An antibody Fv against a LAMTOR5-like protein

The binder covered a helix near the target's N-terminus, the loop after it, and the face of neighbouring strands. The helix offered mostly charged and polar side chains, while the strands offered a hydrophobic patch bordered by lysines. The target was the ragulator complex protein LAMTOR5-like from Comatulida, possibly just one domain of it.

Target sequence: MEGELDIQLDKTMNAPGVTGVICTDQQGLCLGVKGESLSQSAGLVTGLAQQAALLSSDGSKVPVVCLEYEKGNILIKSEKGVSMAVRKVKL

Starting Fv: VH: QVQLQESGPGLVKPSETLSVTCTVSGGSISSFSDDWGWIRQPPGKGLEWIGSIDSFEFTLYNPSLKSRVTISVDTSKNQFSLKLSSVTAADTAVYYCARIGVVPLGEDRTRFAYFFDHWGQGTLVTVSS VL: DIQMTQSPSTLSASVGDSVTITCRASQSISIALAWYQQKPGKAPKLLIYKASTLQSGVPSRFSGSGSGTEFTLTISSLQPDDFATYYCQQSSGYTYTFGQGTKLEIK

Predicted starting complex, target first:
Amino acid sequence: MEGELDIQLDKTMNAPGVTGVICTDQQGLCLGVKGESLSQSAGLVTGLAQQAALLSSDGSKVPVVCLEYEKGNILIKSEKGVSMAVRKVKL
Amino acid sequence: QVQLQESGPGLVKPSETLSVTCTVSGGSISSFSDDWGWIRQPPGKGLEWIGSIDSFEFTLYNPSLKSRVTISVDTSKNQFSLKLSSVTAADTAVYYCARIGVVPLGEDRTRFAYFFDHWGQGTLVTVSS
Amino acid sequence: DIQMTQSPSTLSASVGDSVTITCRASQSISIALAWYQQKPGKAPKLLIYKASTLQSGVPSRFSGSGSGTEFTLTISSLQPDDFATYYCQQSSGYTYTFGQGTKLEIK
């Protein structure tokens, strides 16, 4: 796979403690996934990003959503119609 | 073209916190593809990497500085900032911000090379009473 | 931590010479190495990344080689503009480490 998205997902997986990454479109369809599977969460990832945007004043960019767990985090961000979620554990 | 400009205090007293801000133009700090970094250079000496931050605000810090360093972003201003606490004269340096380029080392894409492909002009911060 | 050692610390040469600067890593970094040029009062400039890939806009008289623990920067046919300080930088693992620098001076 030589697509720019696939390279970006592999780069994201290289960050310390990252165990999984997923990218989705505006409809919640999975565009790509690496590592610990988040594919069954594609619609939830997109929905969380979209709902979080409603908390922004003045229609600013969608904020970063952080779901904190005892052993790590899930971080969700959108840009230009694409949402990306990263699962990270504490080392 | 991406351009970076540091803004700093010039002078900081010992034991206080040094703060430098990098303003990015010609590109978005929130881009998924770019990481951002801080490097310093004491006068007449070599380069020392301080730390980096990505679009998810994941940070990497130089272990020798980690207890004193915070790097953060302000996407509304397209800026990222460095705070270094408890400074001494040894922290006197030119502070550079930079964009971090990344490429895979090989076909398997499990390892990457990181390099500083665009630099600000630097700002001198002096720690003195 | 991965330590980077450059040699020589200072190198004198004349316009037209070819010179080689060496960078040694304390453990293997594969090809995760970059080279920078810095002139007095200026920010560093990227020359080479991934050990041997020339950055866009850098003259072809600059070349890099090496892998693992030993790397070289070669500058053929030195021009007046090439007298500067050169740094290597590794990016293996989760830290980035610079060599101490090599000052290239006009003889």

All structures and binding effects here came from computation, not experiment. HC and LC denote the binder's heavy and light chains, numbered sequentially rather than by an antibody scheme. Each round was built on, and compared with, the best design so far.

Round 1 combined HC Ser30Gln + LC Tyr94Arg. The serine's backbone had hydrogen-bonded to target Lys77, and the tyrosine had rested against target Pro16. Predicted affinity was far lower, and the starting design stayed. The variant could not be placed reliably on the target, so neither replacement could be singled out.

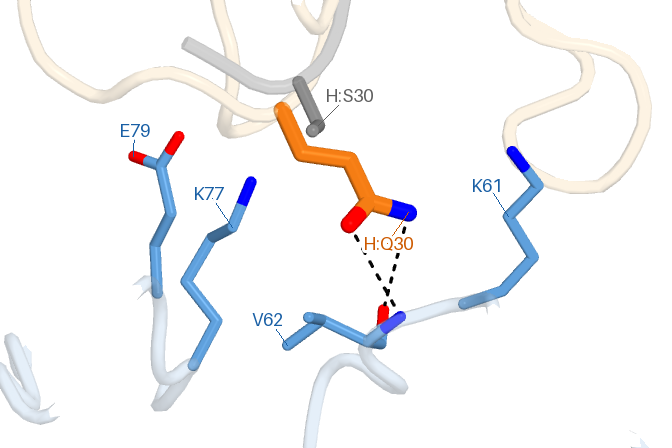
HC Ser30Gln near target Lys77 and Glu79, with the old side chain gray, the new one orange and target residues blue. Only one of the repeated predictions is pictured each time, with dashes for its possible hydrogen bonds; a bond that most other predictions lack is treated as absent in the text.

Round 2 tried HC Ser30Leu + Phe56Met. Ser30 bonded to target Lys77, while Phe56, in CDR-H2, lay across target Leu75, Ile76, Lys77, Met84 and Val86. The variant was expected to be a much weaker binder and was dropped. No dependable complex emerged. Flexible methionine may have covered the strands less well than a flat ring, though the leucine could also have been responsible.

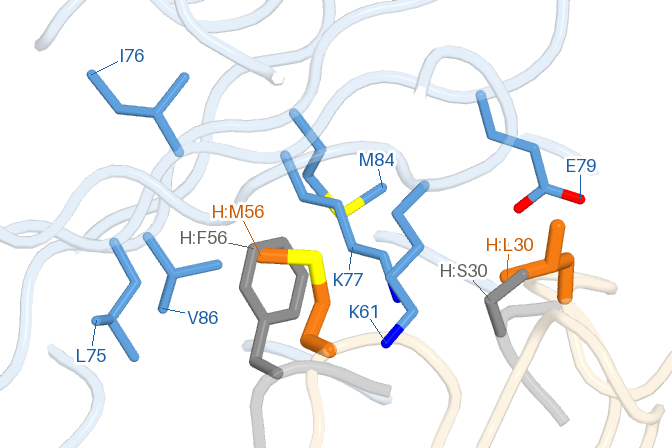
HC Ser30Leu + Phe56Met with target Leu75, Lys77, Met84 and Val86.

In round 3, HC Ser31Phe + LC Tyr94Thr changed a serine with no stable target contact and the tyrosine on target Pro16. The pair was predicted to impair binding severely and was discarded. Its binding mode was uncertain, leaving added bulk in CDR-H1 and the lost LC ring as possible causes.

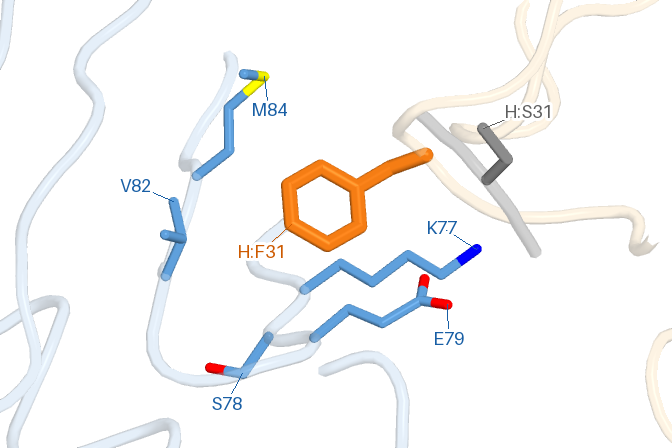
HC Ser31Phe beside target Lys77, Glu79 and Met84.

HC Ser55Lys + Phe112Tyr followed in round 4. Ser55 had a backbone hydrogen bond to target Lys77, and Phe112, in CDR-H3, leaned on target Asp10, Lys11 and Asn14. This variant was far inferior by the score and was not kept. Without a trustworthy model, one could only suspect repulsion between the new lysine and target Lys77, or a poor fit for the added hydroxyl.

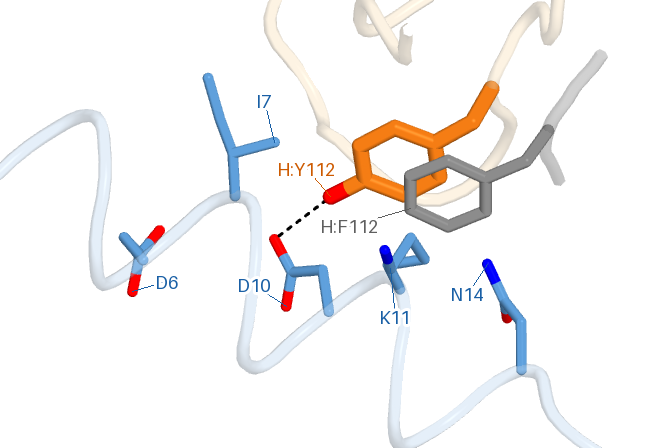
HC Phe112Tyr with target Asp10, Lys11 and Asn14.

Round 5 made HC Asp35Ala + Arg109Leu. Asp35 had formed a salt bridge with target Lys11, and Arg109 one with target Asp6 while also touching Ile7 and Asp10. Predicted affinity was much lower, so the starting design remained. The complex could not be modelled with confidence. Removing both charge pairs from the polar helix was a plausible cause, but their shares were unknown.

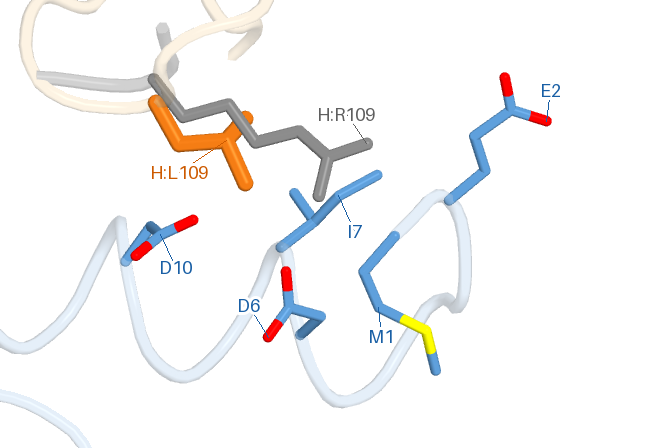
HC Arg109Leu, laid onto the earlier design's pose, with target Asp6, Ile7 and Asp10.

Round 6 introduced HC Ser33Glu + Arg109Thr. Ser33 had only grazed target Gln8 and Lys11, whereas Arg109 held the salt bridge to target Asp6. Predicted affinity was about unchanged, and the pair was not adopted. Thr109 touched and hydrogen-bonded to target Asp10, and HC Pro104 gained contact with target Ile7, but Glu33 sat near the like-charged target Glu4. Gains and losses may have cancelled, and the Asp6 salt bridge appeared dispensable.

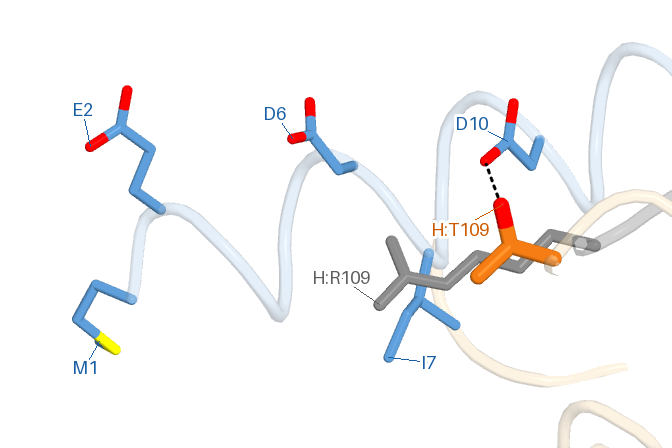
HC Arg109Thr with target Asp6, Ile7 and Asp10.

In round 7, HC Ser55Asn + Phe56Leu altered the serine bonded to target Lys77 and the ring covering target Leu75, Met84 and Val86. The result was expected to be a far weaker binder and was set aside. No reliable placement was found. Asparagine may have crowded the site, or leucine may have covered too little of the hydrophobic patch.

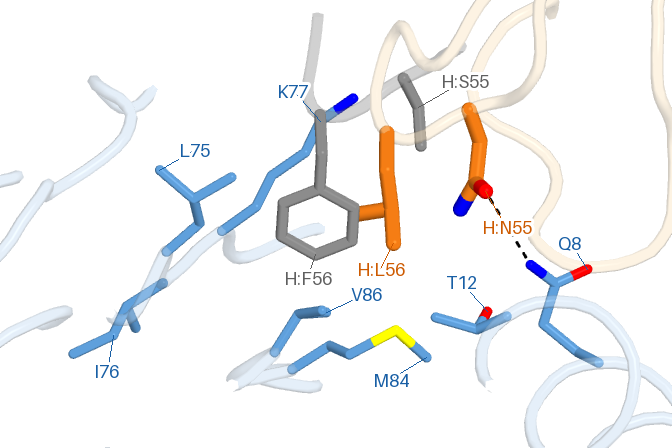
HC Ser55Asn + Phe56Leu with target Leu75, Lys77, Met84 and Val86.

Round 8 paired HC Ser55Ala + Thr110Pro. Ser55 reached target Lys77 through its backbone, and Thr110 only brushed target Asn14. The pair was predicted to improve binding and became the best design so far. Ala55 kept the backbone bond, which needs no side-chain hydroxyl, while Pro110 had no lasting target contact. HC Ser33 gained a backbone hydrogen bond to target Lys11, and HC Arg109 lost its hold on the helix. A small residue probably suited position 55, and proline may have stiffened CDR-H3, but neither was tested alone.

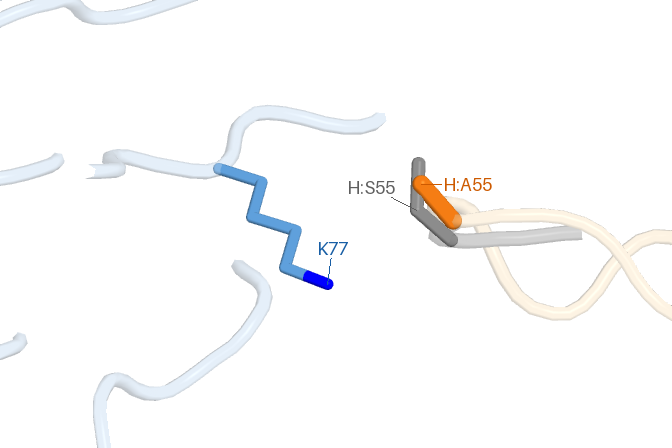
HC Ser55Ala beside target Lys77.

Round 9 tested HC Arg109His + LC Tyr94Asn. Arg109 now had no steady partner, while Tyr94 lay on target Pro16 and hydrogen-bonded to the backbone of target Asn14. The variant was inferior by the score, so the round 8 design stayed. His109 found no partner either, and Asn94 only skimmed those two target residues. New contacts from the HC Phe32 backbone to target Glu79 and from HC Pro110 to target Asp10 apparently did not compensate.

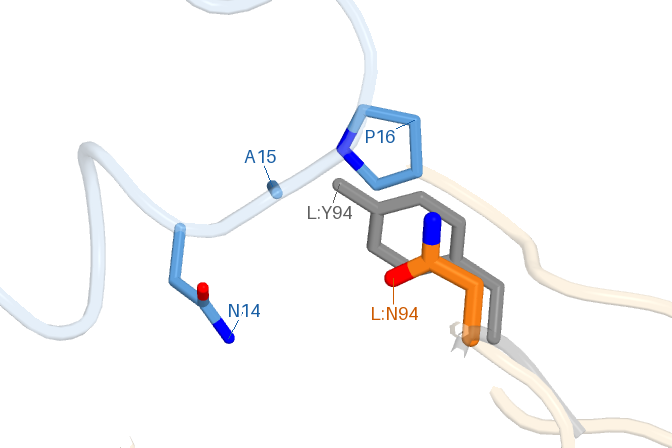
LC Tyr94Asn with target Asn14, Ala15 and Pro16.

Round 10 made LC Tyr94Asn alone, replacing the same ring at target Asn14 and Pro16. Predicted affinity was lower, and the tyrosine was retained. Asn94 kept only marginal contact with Pro16, although the HC Phe32 backbone again bonded to target Glu79. Aromatic rings stack well on proline, and asparagine probably lacked both that surface and the reach to the Asn14 backbone. This replacement could by itself have accounted for round 9.

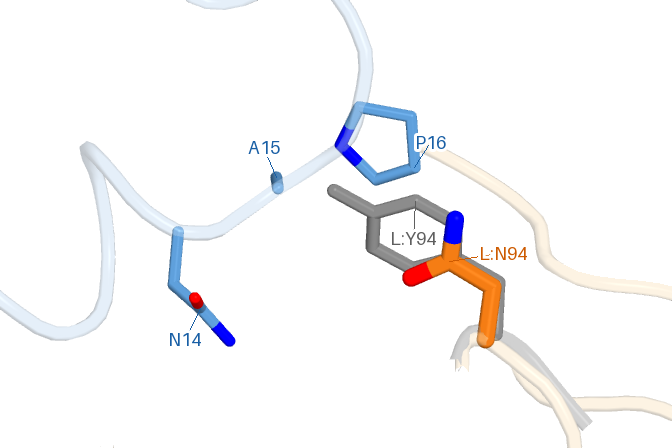
LC Tyr94Asn on its own, with target Asn14, Ala15 and Pro16.

Round 11 brought HC Phe32Tyr + Leu60Tyr. Phe32 had a backbone hydrogen bond to target Gln8 and nestled among target Gln8, Lys77, Ser78, Glu79 and Met84, while Leu60 touched target Pro16. The pair was predicted to impair binding greatly and was dropped. The modelled complex was unreliable, so crowding by either larger side chain remained a guess.

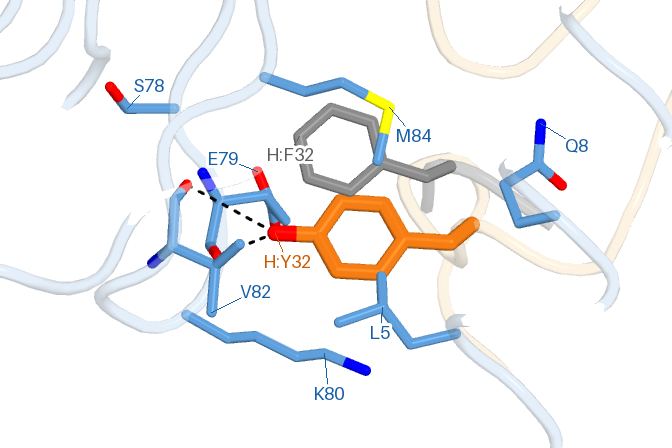
HC Phe32Tyr with target Gln8, Glu79, Val82 and Met84.

In round 12, HC Phe112Arg replaced the ring lying along target Asp10, Lys11 and Asn14. This was expected to be a much weaker binder, and phenylalanine stayed. No convincing complex was obtained. Although arginine might in principle pair with Asp10, the site probably needed a flat, nonpolar surface against the carbon portions of these helix side chains.

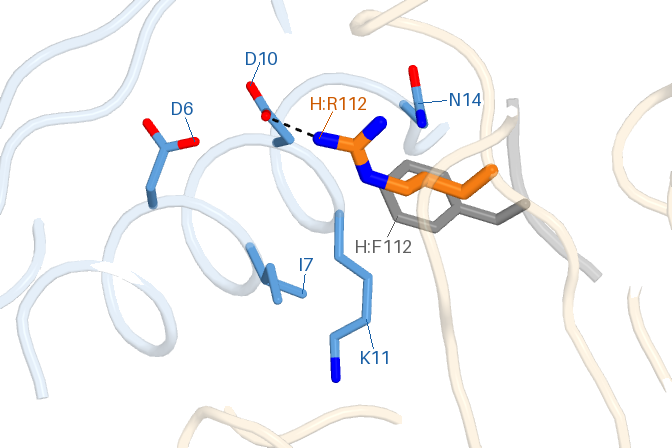
HC Phe112Arg with target Asp10, Lys11 and Asn14.

Round 13 combined HC Ser30Gly + LC Tyr94Pro. Ser30 by now only grazed target Lys77 and Glu79, and Tyr94 engaged target Asn14 and Pro16. Predicted affinity was lower, and the round 8 design stood. Gly30 made a backbone hydrogen bond to Lys77, but Pro94 had no stable target contact. Losing the tyrosine was the likelier cause, given round 10.

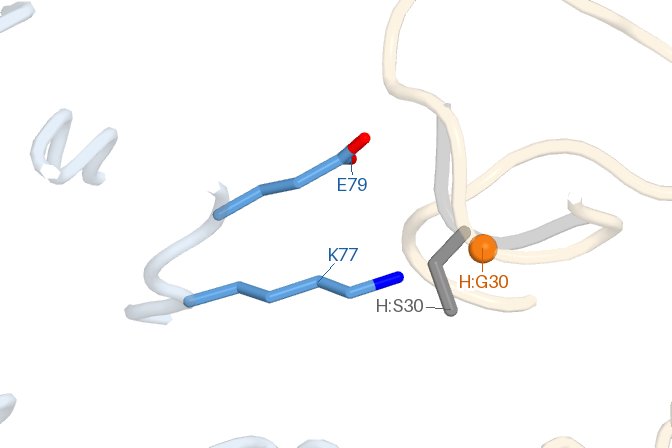
HC Ser30Gly near target Lys77 and Glu79.

Round 14 made HC Arg109His + Arg111Pro. Arg109 lacked a steady contact, whereas Arg111 formed a salt bridge with target Asp10. The variant was superior by the score and became the best design so far. His109 now lay against target Asp6, Ile7 and Asp10 and hydrogen-bonded to Asp10. Pro111 made no lasting contact, and HC Ser33 lost its bond to target Lys11. Since the histidine had found no partner in round 9, the proline may have reshaped the loop or freed Asp10 for it, though the two effects were not separated.

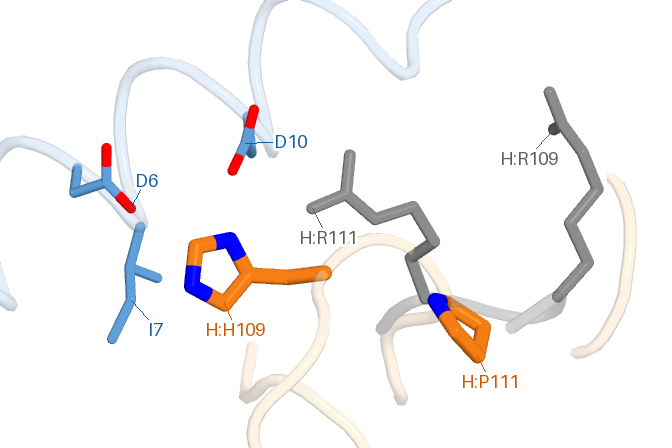
HC Arg109His + Arg111Pro with target Asp6, Ile7 and Asp10, the old binder laid onto the new pose.

Round 15 tried HC Phe32Tyr alone. The phenylalanine sat among target Lys77, Ser78, Glu79, Val82 and Met84, with its backbone bonded to target Gln8. The replacement was predicted to impair binding and was not kept. Tyr32 touched Gln8, Lys77, Glu79 and Met84 and hydrogen-bonded to the backbones of Lys77, Glu79 and Val82, while HC Ser30 regained its bond to Lys77. The backbone bond to Gln8 was gone, however. The new bonds may not have repaid the cost of burying a hydroxyl and shifting the ring.

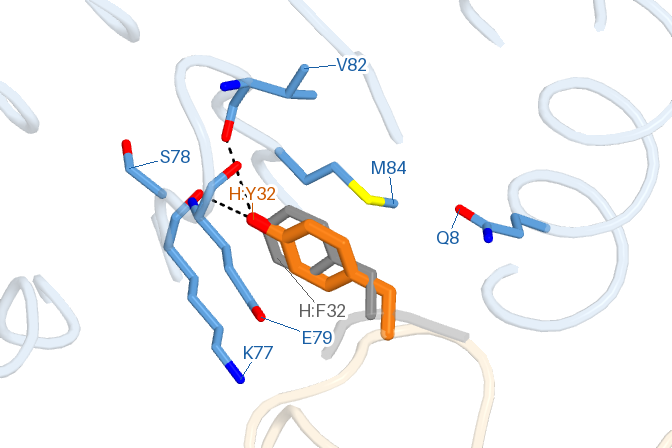
HC Phe32Tyr with target Gln8, Lys77, Glu79, Val82 and Met84.

In round 16, HC Phe32Leu + Ser33His changed that same ring and a serine that only skimmed target Gln8 and Lys11. The pair was expected to be a weaker binder, leaving the round 14 design in place. Leu32 made backbone bonds to target Gln8 and Glu79 and touched Lys77 and Glu79, but did not reach Ser78, Val82 or Met84. His33 touched and hydrogen-bonded to Gln8, and HC Ser30 bonded to Lys77. Lost hydrophobic contact may have outweighed these polar gains.

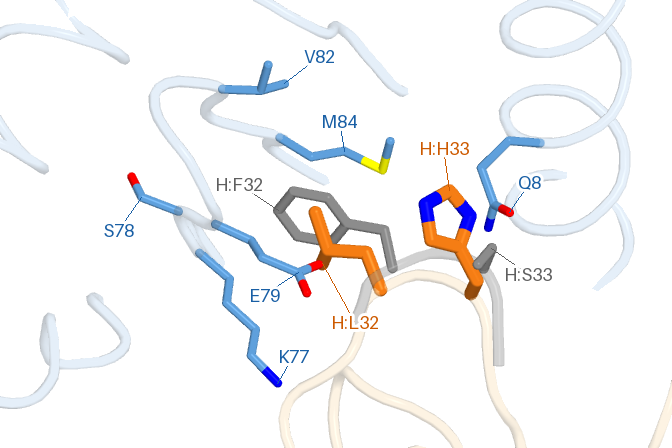
HC Phe32Leu + Ser33His with target Gln8, Lys77, Glu79 and Met84.

Round 17 placed HC Phe112Asp where the ring had met target Asp10, Lys11 and Asn14. Predicted affinity was far lower, and the replacement was discarded. The binder could not be positioned with any certainty. As either charge had now fared badly here, loss of the nonpolar ring seemed the common cause, perhaps compounded by repulsion from Asp10.

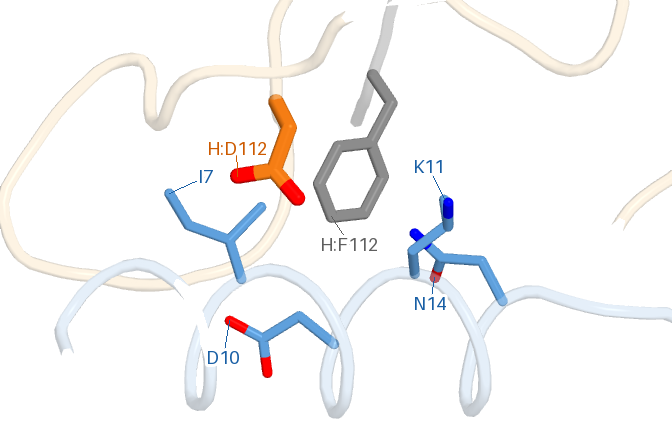
HC Phe112Asp with target Asp10, Lys11 and Asn14.

Round 18 made HC Phe58Thr, replacing a ring that lay against target Val18, Leu75, Val86 and Lys88. The variant was expected to be a stronger binder and was carried forward. Thr58 touched target Ala15 and Pro16 and hydrogen-bonded to Lys88. HC Phe56 gained contact with target Thr12 and a backbone bond to Lys88, and the HC Phe32 backbone bonded to target Glu79. The smaller, polar side chain probably let CDR-H2 settle more favorably at the edge of the hydrophobic patch.

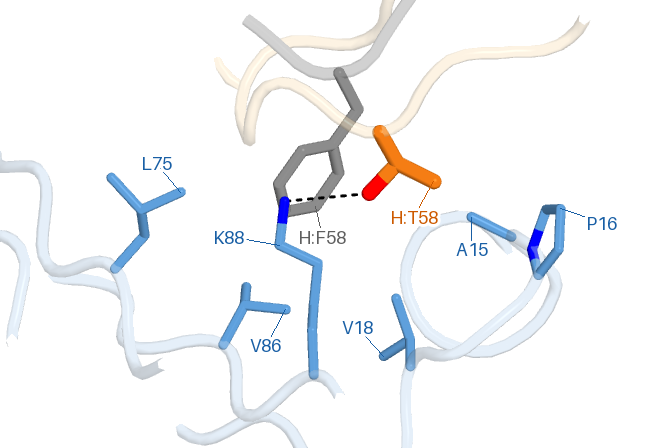
HC Phe58Thr with target Ala15, Pro16, Val18, Leu75, Val86 and Lys88.

The round 18 design was the best overall, carrying HC Ser55Ala + Phe58Thr + Arg109His + Thr110Pro + Arg111Pro and an unchanged LC. Its predicted affinity was far higher than that of the starting design, and its interface was modelled with confidence.

Final Fv: VH: QVQLQESGPGLVKPSETLSVTCTVSGGSISSFSDDWGWIRQPPGKGLEWIGSIDAFETTLYNPSLKSRVTISVDTSKNQFSLKLSSVTAADTAVYYCARIGVVPLGEDHPPFAYFFDHWGQGTLVTVSS VL: DIQMTQSPSTLSASVGDSVTITCRASQSISIALAWYQQKPGKAPKLLIYKASTLQSGVPSRFSGSGSGTEFTLTISSLQPDDFATYYCQQSSGYTYTFGQGTKLEIK

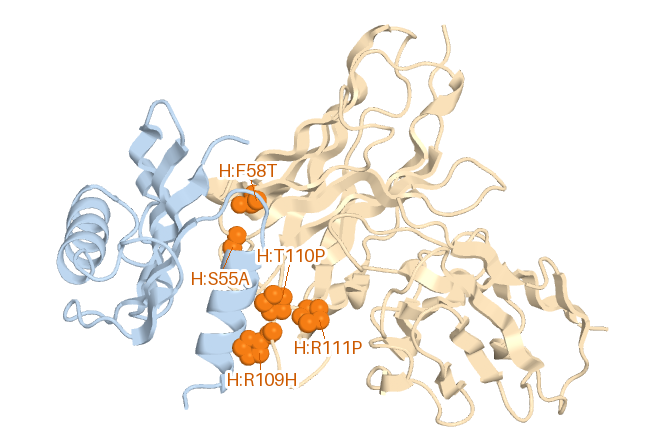
The whole final complex, with the target pale blue, the binder pale orange and the side chains that differ from the start as orange spheres.

On the target's strands, the predictions favored phenylalanines at HC 32 and 56, both reaching target Lys77 and Met84, a small residue at HC 55, and a small, polar threonine at HC 58 bonding to target Lys88. At target Pro16 they favored the LC Tyr94 ring, with HC Leu60 alongside. On the helix, they favored HC Phe112 against target Asp10, Lys11 and Asn14, and HC His109 on target Asp10, followed by two prolines. The HC Asp35 salt bridge to target Lys11 persisted, as did the untested contacts of HC Val102 with Lys11 and HC Tyr114 with Asn14.

The predictions disfavored charge at HC 112, an added hydroxyl at HC 32, and giving up the ring at LC 94. Larger residues at HC 30, 31, 55 and 60, and replacements of HC Asp35 or Phe56, appeared only in pairs that fared badly, so caution there was less firmly grounded. Overall, the predictions favored keeping well-seated rings over trading them for extra hydrogen bonds, with a smaller polar group at the edge of the hydrophobic patch.